# Side-chain changes in a helical minibinder against Sorex TIFA

A protein surface crowded with arginine and lysine poses a particular chemical problem. Its side chains are long, flexible and well hydrated, so a binder must compensate for the water it displaces and the motion it restricts. The site considered here, on TRAF-interacting protein with FHA domain-containing protein A (TIFA) from Sorex, spreads such residues over loops and strands, among a few polar and hydrophobic neighbors. The binder is a helical miniprotein of 70 residues.

Target sequence: MSYFEEADTEETVTCLQMTLYHPSQQQNEIFQSIKFYNREKLPSSEVVRFGRNSSICRYTFQDRQVSRVQFSLQLFKKFDSSVLSFEIKNMSKKTSLLVDNKELGYLNKMDLPYRCMVRFGDYQFLLEKEDGESLEFFETQFILSPKSLSQENNWPAQKPVPEDGSYSSWCTQDSSPLEMDENEF

Starting binder sequence: NIIIIIIKSIIDYLEDIIDDLEFIIDEIEEKMRKYRNNRYYDQEDEEEYDYYERLYRFLKRIVRILRRLI

Computed backbone of the complex, before any changes:
Amino acid sequence: MSYFEEADTEETVTCLQMTLYHPSQQQNEIFQSIKFYNREKLPSSEVVRFGRNSSICRYTFQDRQVSRVQFSLQLFKKFDSSVLSFEIKNMSKKTSLLVDNKELGYLNKMDLPYRCMVRFGDYQFLLEKEDGESLEFFETQFILSPKSLSQENNWPAQKPVPEDGSYSSWCTQDSSPLEMDENEF
Amino acid sequence: NIIIIIIKSIIDYLEDIIDDLEFIIDEIEEKMRKYRNNRYYDQEDEEEYDYYERLYRFLKRIVRILRRLI
């Protein structure tokens, strides 16, 4: 007796989990329009905009310090990949967008890694991507962090890397610098 | 001072209008660039490009005028 595996009933979709923090978030006004813990399914062709303008932005924040359109996310498929990736673009002339330690000025953009911290003003977004099979849809989910996500204790920790990472000075001194990119931030 | 507060509120509103117009202008500019890069650019595409170019120029003029007001 053979039957289809349930794996063919519906494609899994890429999920972008966004954990938010702002020091004034307890006022509820700033995140009033965000439905936390809700999974929202969107077409992959949508450019997802964040900002104050509710006519243009999918996700809005009630805060005059946020630009009318602050930043955008767009999905794309890399030429040699079977999964969707995200591109982030700073849409604000007023504030820089920090992606981990890289600063993006107005209209600058970059591909997002699977896990990164996005910051502008006092806002902190921890973005985490889970791959899916669908190229036509993806999901977003917002999580509210009760405390700051900044560098000290709030970055989602992985297993500690051995501290001999700094042994790079010797064990890898003969190593080619090809993968070491000393780009300026 | 109530007068200063009201003036600032009006300026904030005008700045929001300018920001929204600039967003639209940037979207139009991207559309025009896609038409220019399309290898199969035809006469219908040219007519749409001309429409967007006229709209682009009109909106840029409006933004310039508004920025001089504030």

All structures are predicted, and each outcome expresses how a computational model rates a variant's interface, without any measurement. Each step modifies the template, meaning the best design up to that point.

## Step 1: D12→Y and D20→S

The pair D12→Y and D20→S is computed to be strongly unfavorable. In the binder's first helix, D12 forms a salt bridge with target R64, while D20 pairs with target R68 and hydrogen-bonds to target N53. Both replacements are uncharged, and the variant cannot be placed reliably on the target. Lost charge pairing is a likely cause, and the starting design remains the template.

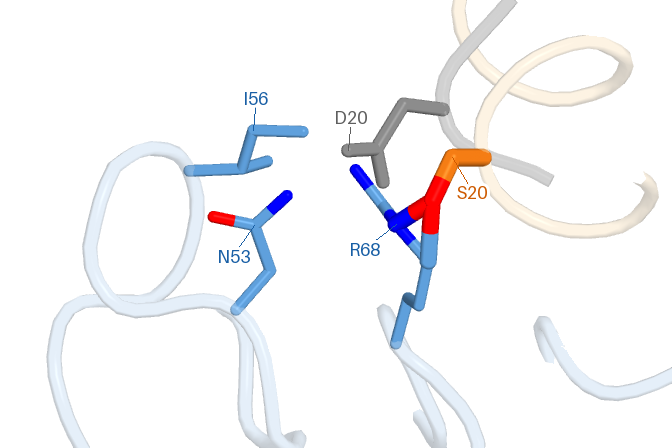
D20→S is shown near target N53, I56 and R68, with the old side chain in gray, the new one in orange and target residues in blue. In every panel, a dashed line is a polar contact in that particular model; the text follows the consensus of the predictions, so the two can differ.

## Step 2: D20→E and E22→A

Combining D20→E with E22→A is also computed to be highly unfavorable, and leaves the binding geometry uncertain. Alanine cannot reproduce the salt bridge from binder E22 to target K93. Glutamate at position 20 keeps the charge, but its extra methylene may carry the carboxylate out of register with target N53 and R68. Either change could be responsible.

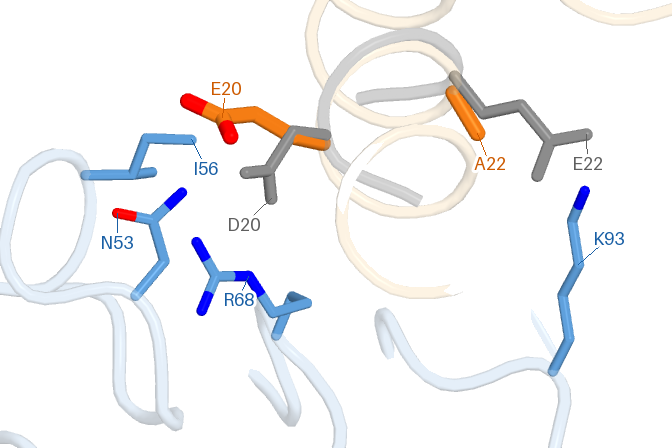
D20→E and E22→A are overlaid on the template's pose beside target N53, R68 and K93.

## Step 3: D19→E and E22→D

Together, D19→E and E22→D are computed to be strongly favorable, and the variant becomes the template. Binder D19 only rests against target R68. The longer E19 forms salt bridges with target R52 and K94, lies against S67 and R68, and hydrogen-bonds to the R68 backbone. The shorter D22 keeps the bridge to target K93 and also packs against that lysine.

Nearby, binder D20 adds packing with target R68, and binder D26 trades its hydrogen bond to target Y106 for a bridge to K89 and contact with L107. The added reach of E19 is an attractive explanation, although the two changes are not tested separately.

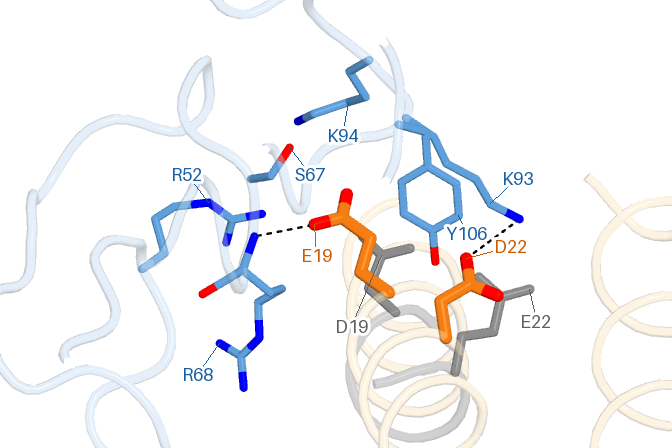
D19→E and E22→D appear with target R52, S67, R68, K93 and K94.

## Step 4: D20→S and D22→W

Introducing D20→S and D22→W is computed to be very unfavorable. The template's aspartates engage target N53, R68 and K93, whereas the variant has no well-defined placement. Serine cannot form a salt bridge, and tryptophan puts a bulky neutral ring where a small anion meets lysine. Removing two acids plausibly undermines the interface, and neither change is kept.

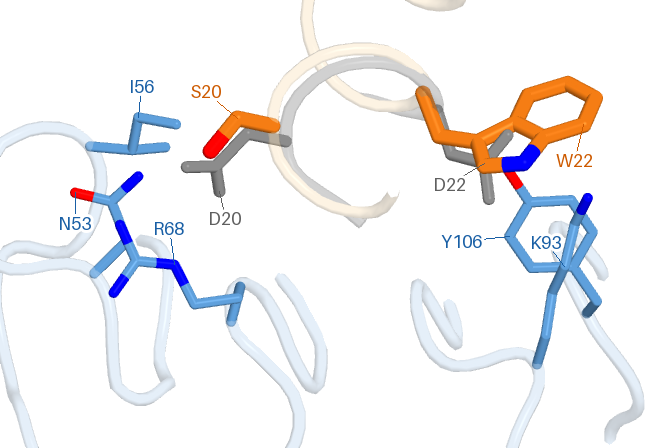
D20→S and D22→W are superimposed on the template's pose near target N53, R68, K93 and Y106.

## Step 5: D16→L and E30→L

The changes D16→L and E30→L are computed to be sharply unfavorable. Binder D16 bridges target R52 and R64 and leans on R68, while binder E30, farther along the helix, pairs with target K89. With both leucines present, the prediction settles on no dependable arrangement. Leucine could touch the aliphatic stems of these basic residues, but would leave their charges uncompensated.

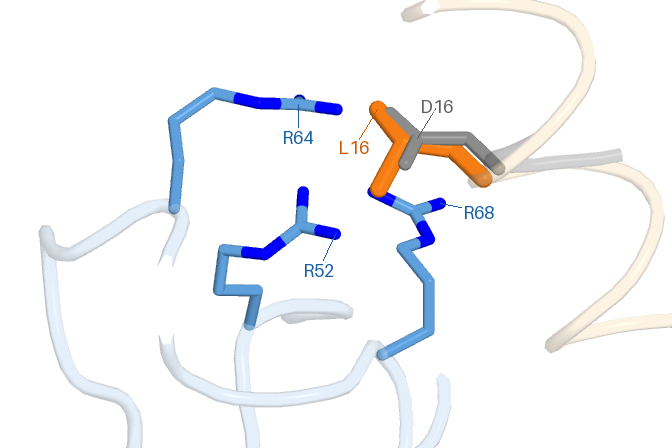
D16→L is laid onto the template's pose among target R52, R64 and R68.

## Step 6: E15→K and E19→R

A strongly unfavorable result is computed for E15→K with E19→R. Binder E15 only grazes target R64, but E19 is held by target R52, K94 and the backbone of R68. Arginine at position 19 would bring positive charge into this cationic cluster, which may explain why the bound orientation becomes uncertain. The lysine at position 15 could add to the repulsion.

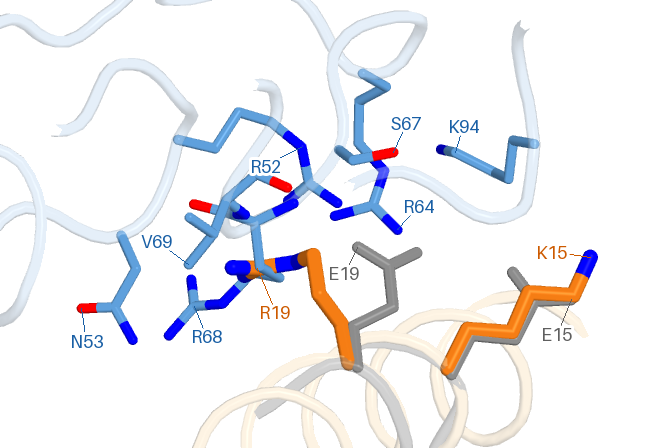
E15→K and E19→R are overlaid on the template's pose with target R52, R64, R68 and K94.

## Step 7: E15→I and D22→E

E15→I with D22→E is computed to be unfavorable. Binder I15 makes no persistent contact, and E22 still pairs with target K93 but no longer packs against it. Elsewhere, the bridges from binder E19 to target K94 and from binder E30 to target K89 disappear, as does the contact of binder D26 with target L107. The shorter acid at position 22 may seat the helix better, though an effect of I15 cannot be excluded.

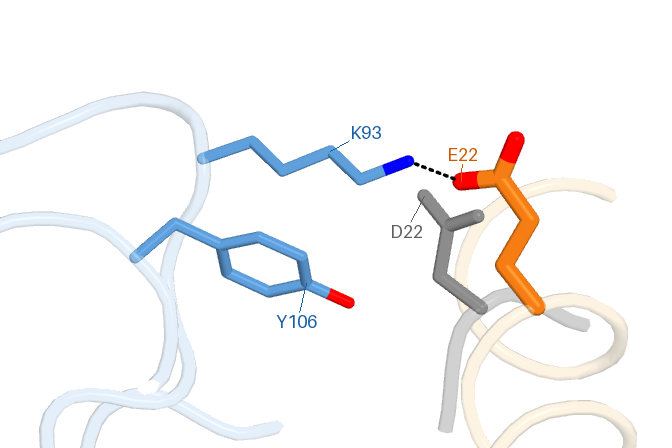
D22→E is shown beside target K93 and Y106.

## Step 8: E19→L and D20→S

The variant carrying E19→L and D20→S is computed to be highly unfavorable. In the template, these adjacent acids together engage target R52, N53, S67, R68 and K94. Without them, no trustworthy complex emerges, probably because neither replacement offers a charge to this cluster. Every variant containing S20 so far fares badly, but each also loses a second acid.

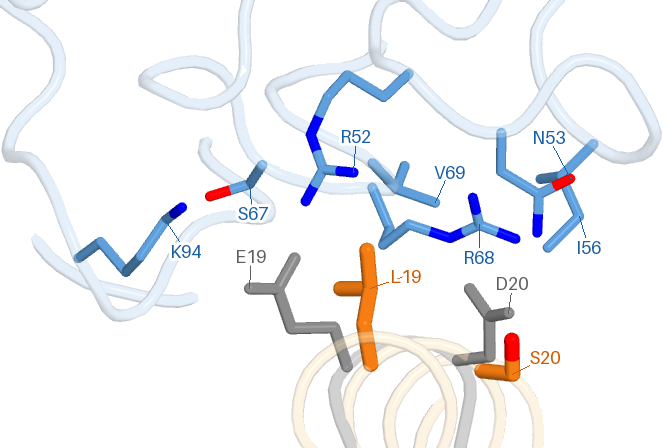
E19→L and D20→S are placed on the template's pose near target R52, N53, R68 and K94.

## Step 9: D22→E and F23→W

Pairing D22→E with F23→W is computed to be strongly unfavorable. Binder F23 lies on a patch formed by target R49, I56, V69 and M91, and W23 retains all but M91. Binder E22 keeps its bridge to target K93 without the packing. Binder D26 and E30 both lose target K89, and D26 leaves target L107 for a hydrogen bond to Y106.

The larger indole may fit this patch poorly. However, D22→E also accompanies some of these losses in step 7, so tryptophan cannot take all the blame.

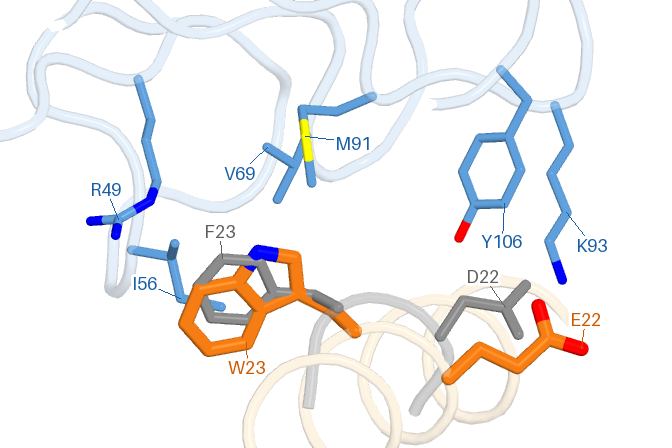
F23→W and D22→E appear with target R49, I56, V69, M91 and K93.

## Step 10: E29→R and R67→E

E29→R with R67→E is computed to be favorable, and both changes enter the template. On the binder's second helix, R67 sits close to the like-charged target K93. E67 replaces that repulsion with a salt bridge, so the lysine now has an acidic partner on each helix. Binder position 29 has no lasting contact before or after, making E67 the likelier source of the gain. The improvement comes even though binder F23 loses contact with target M91.

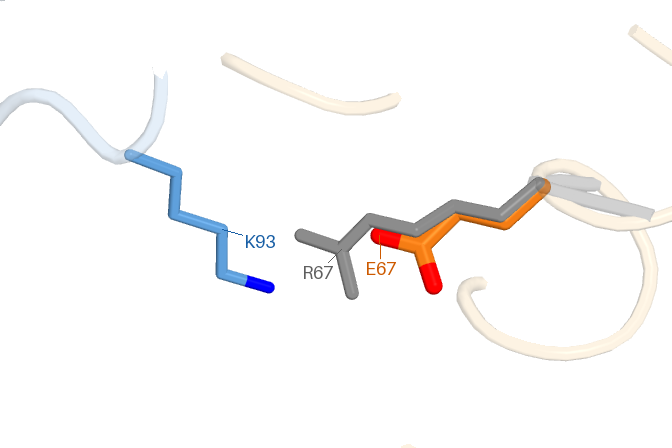
R67→E is shown near target K93, with the previous binder laid onto the new pose.

## Step 11: D26→E and D50→N

The effect of D26→E and D50→N is computed to be about neutral, so the template stands. Binder E26 preserves the salt bridge to target K89 and touches L107, while position 50 in the second helix has no stable target contact in either form. Position 26 appears to accept either length of acid.

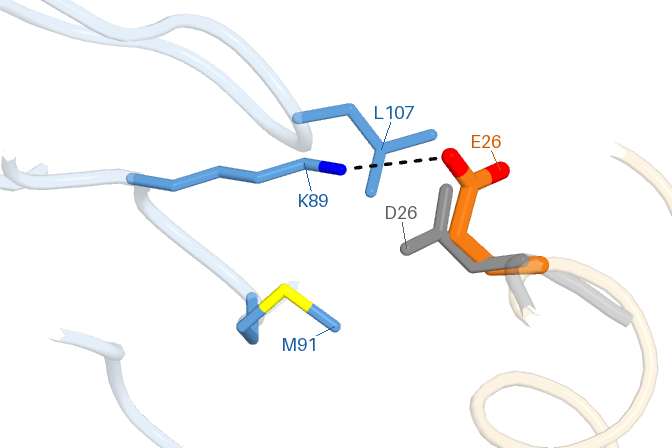
D26→E is shown with target K89, M91 and L107.

## Step 12: R29→H and R36→Q

Making R29→H and R36→Q is computed to be essentially neutral, and neither is adopted. These first-helix positions form no sustained contact with the target before or after. Since R29 can be replaced without evident cost, the result supports the inference that E67 drives the gain in step 10.

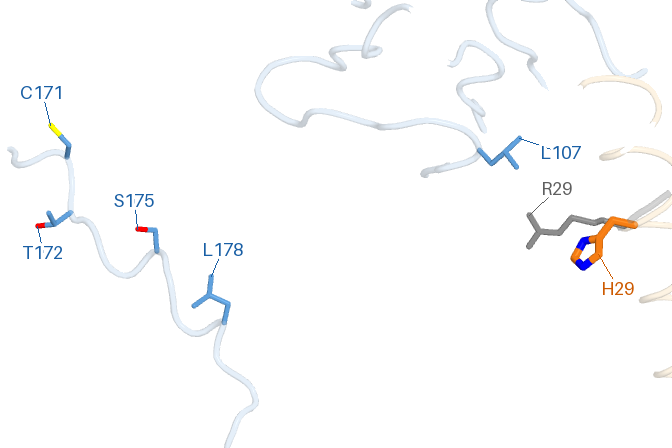
R29→H is drawn with target L107, C171, T172, S175 and L178.

## Step 13: D12→E and Y56→V

Little difference is computed for D12→E with Y56→V. Binder E12 keeps both the packing and the salt bridge with target R64, and position 56 remains uninvolved. The binder shifts, E19 loses its bridge to target R52, E30 loses its bridge to target K89, and binder K60 approaches target K93. The contacts do not explain why these apparent losses cost so little.

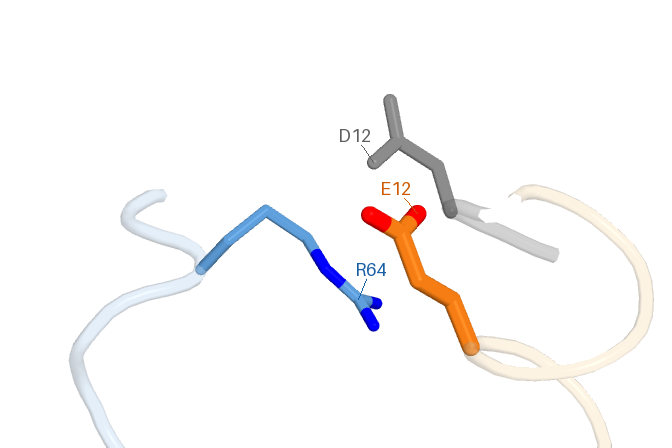
D12→E appears beside target R64, with the template laid onto the new pose.

## Step 14: E53→K and Y56→V

The second-helix changes E53→K and Y56→V are computed to be roughly neutral. Neither position engages the target consistently in either design. Binder K60 again nears target K93, and binder E19 again loses its bridge to target R52, suggesting that this one bridge is dispensable while the other E19 contacts persist.

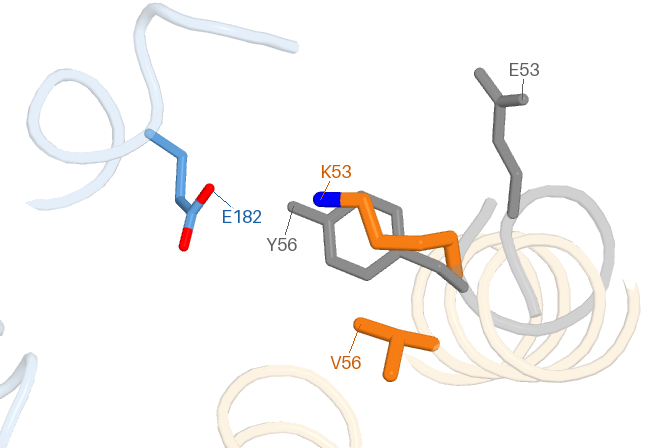
E53→K and Y56→V are shown with target E182, with the template superimposed on the new pose.

## Step 15: D12→E and I28→L

D12→E with I28→L is computed to be neither favorable nor unfavorable. Here binder E12 rests against target R64 without the salt bridge that D12 makes, and position 28 has no regular target partner with either side chain. The exact geometry of the acid at position 12 seems to matter little.

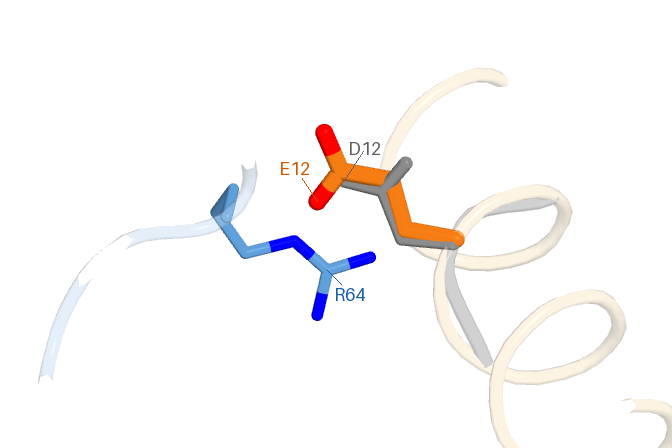
D12→E is shown next to target R64.

## Step 16: E27→W and E53→R

The combination of E27→W and E53→R is computed to be about neutral and is not carried forward. Binder W27 gives up the salt bridge to target R49 and finds no stable replacement. The binder shifts, and its previously unengaged position 53, now arginine, packs against the target's terminal F185 and hydrogen-bonds to its backbone. Binder M32 also meets F185. These contacts may offset the lost bridge, or that bridge may contribute little.

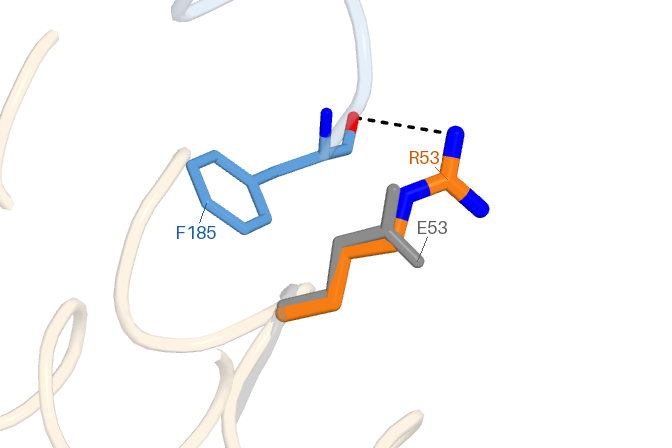
E53→R appears with target F185, with the template overlaid on the new pose.

## Step 17: D20→E and D22→M

D20→E together with D22→M is computed to be very unfavorable, and the binder's position becomes indeterminate. Methionine cannot maintain the salt bridge to target K93, and the longer acid at position 20 may disturb the contacts with target N53 and R68. As in step 2, the two effects are confounded. Binder E67, the other partner of that lysine, does not rescue the variant.

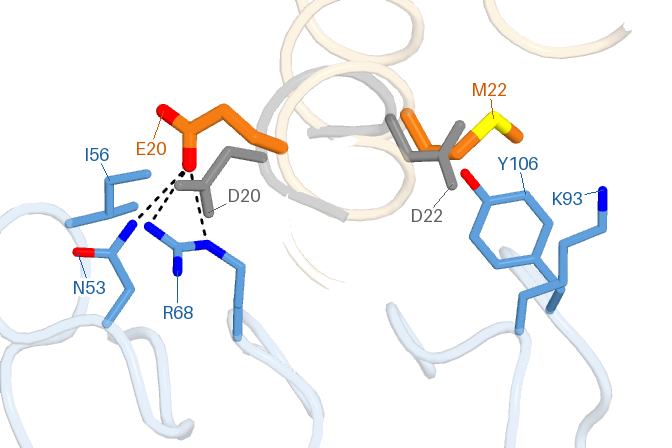
D20→E and D22→M are shown near target N53, R68, K93 and Y106.

## Step 18: E19→A and R33→L

The outcome of E19→A with R33→L is computed to be strongly unfavorable. Alanine removes the carboxylate that links target R52, K94 and the R68 backbone, and no reliable binding mode remains. Binder R33 has no persistent target contact in the template, so the loss of E19 is the more probable cause.

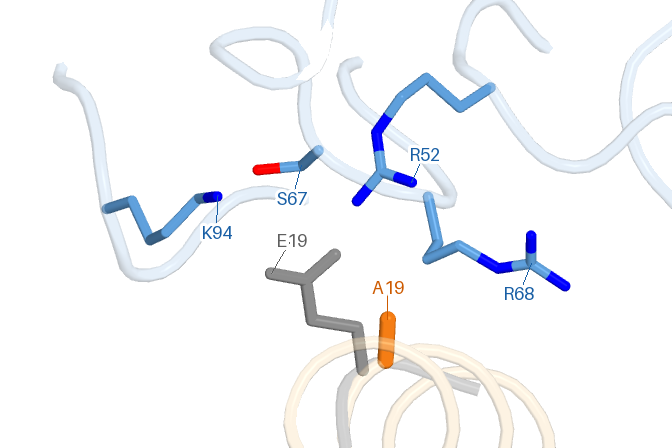
E19→A is laid onto the template's pose among target R52, S67, R68 and K94.

## The resulting design

The best design overall is the template from step 10, which carries D19→E, E22→D, E29→R and R67→E. Its interface is predicted with confidence and is computed to be far more favorable than that of the starting binder.

Final binder sequence: NIIIIIIKSIIDYLEDIIEDLDFIIDEIREKMRKYRNNRYYDQEDEEEYDYYERLYRFLKRIVRILERLI

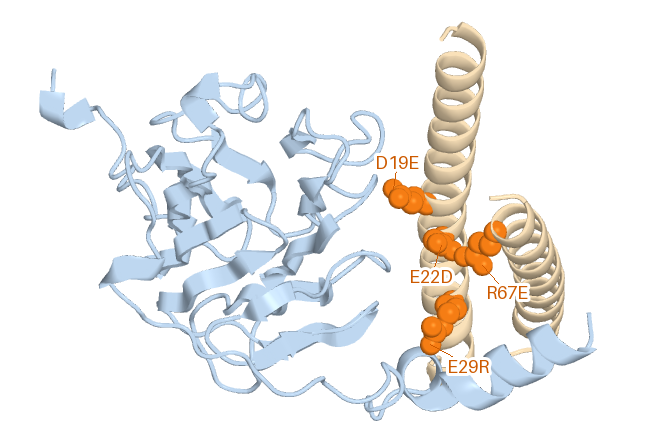
The final complex is shown with the target in pale blue, the binder in pale orange and the side chains that differ from the start as orange spheres.

## What the target wants from a binder

The predictions favor an acidic helical face built around binder D16, E19, D20 and D22. D16 joins target R52 and R64, and glutamate at position 19 reaches target R52, K94 and the R68 backbone. Aspartate is the best-supported choice at position 20, facing target N53 and R68, and at position 22, facing target K93. Binder F23 supplies an aromatic contact with target R49, I56 and V69. Acids at binder positions 26 and 30 meet target K89, and one at position 67 gives target K93 a second partner.

Binder positions 12 and 26 accept either aspartate or glutamate, and position 27 and several positions outside the interface tolerate broader change. Because the changes come in pairs, these individual preferences remain inferences. The predictions argue against neutralizing or reversing the central acids, lengthening those at positions 20 and 22, enlarging F23 to tryptophan, or keeping a positive charge at position 67.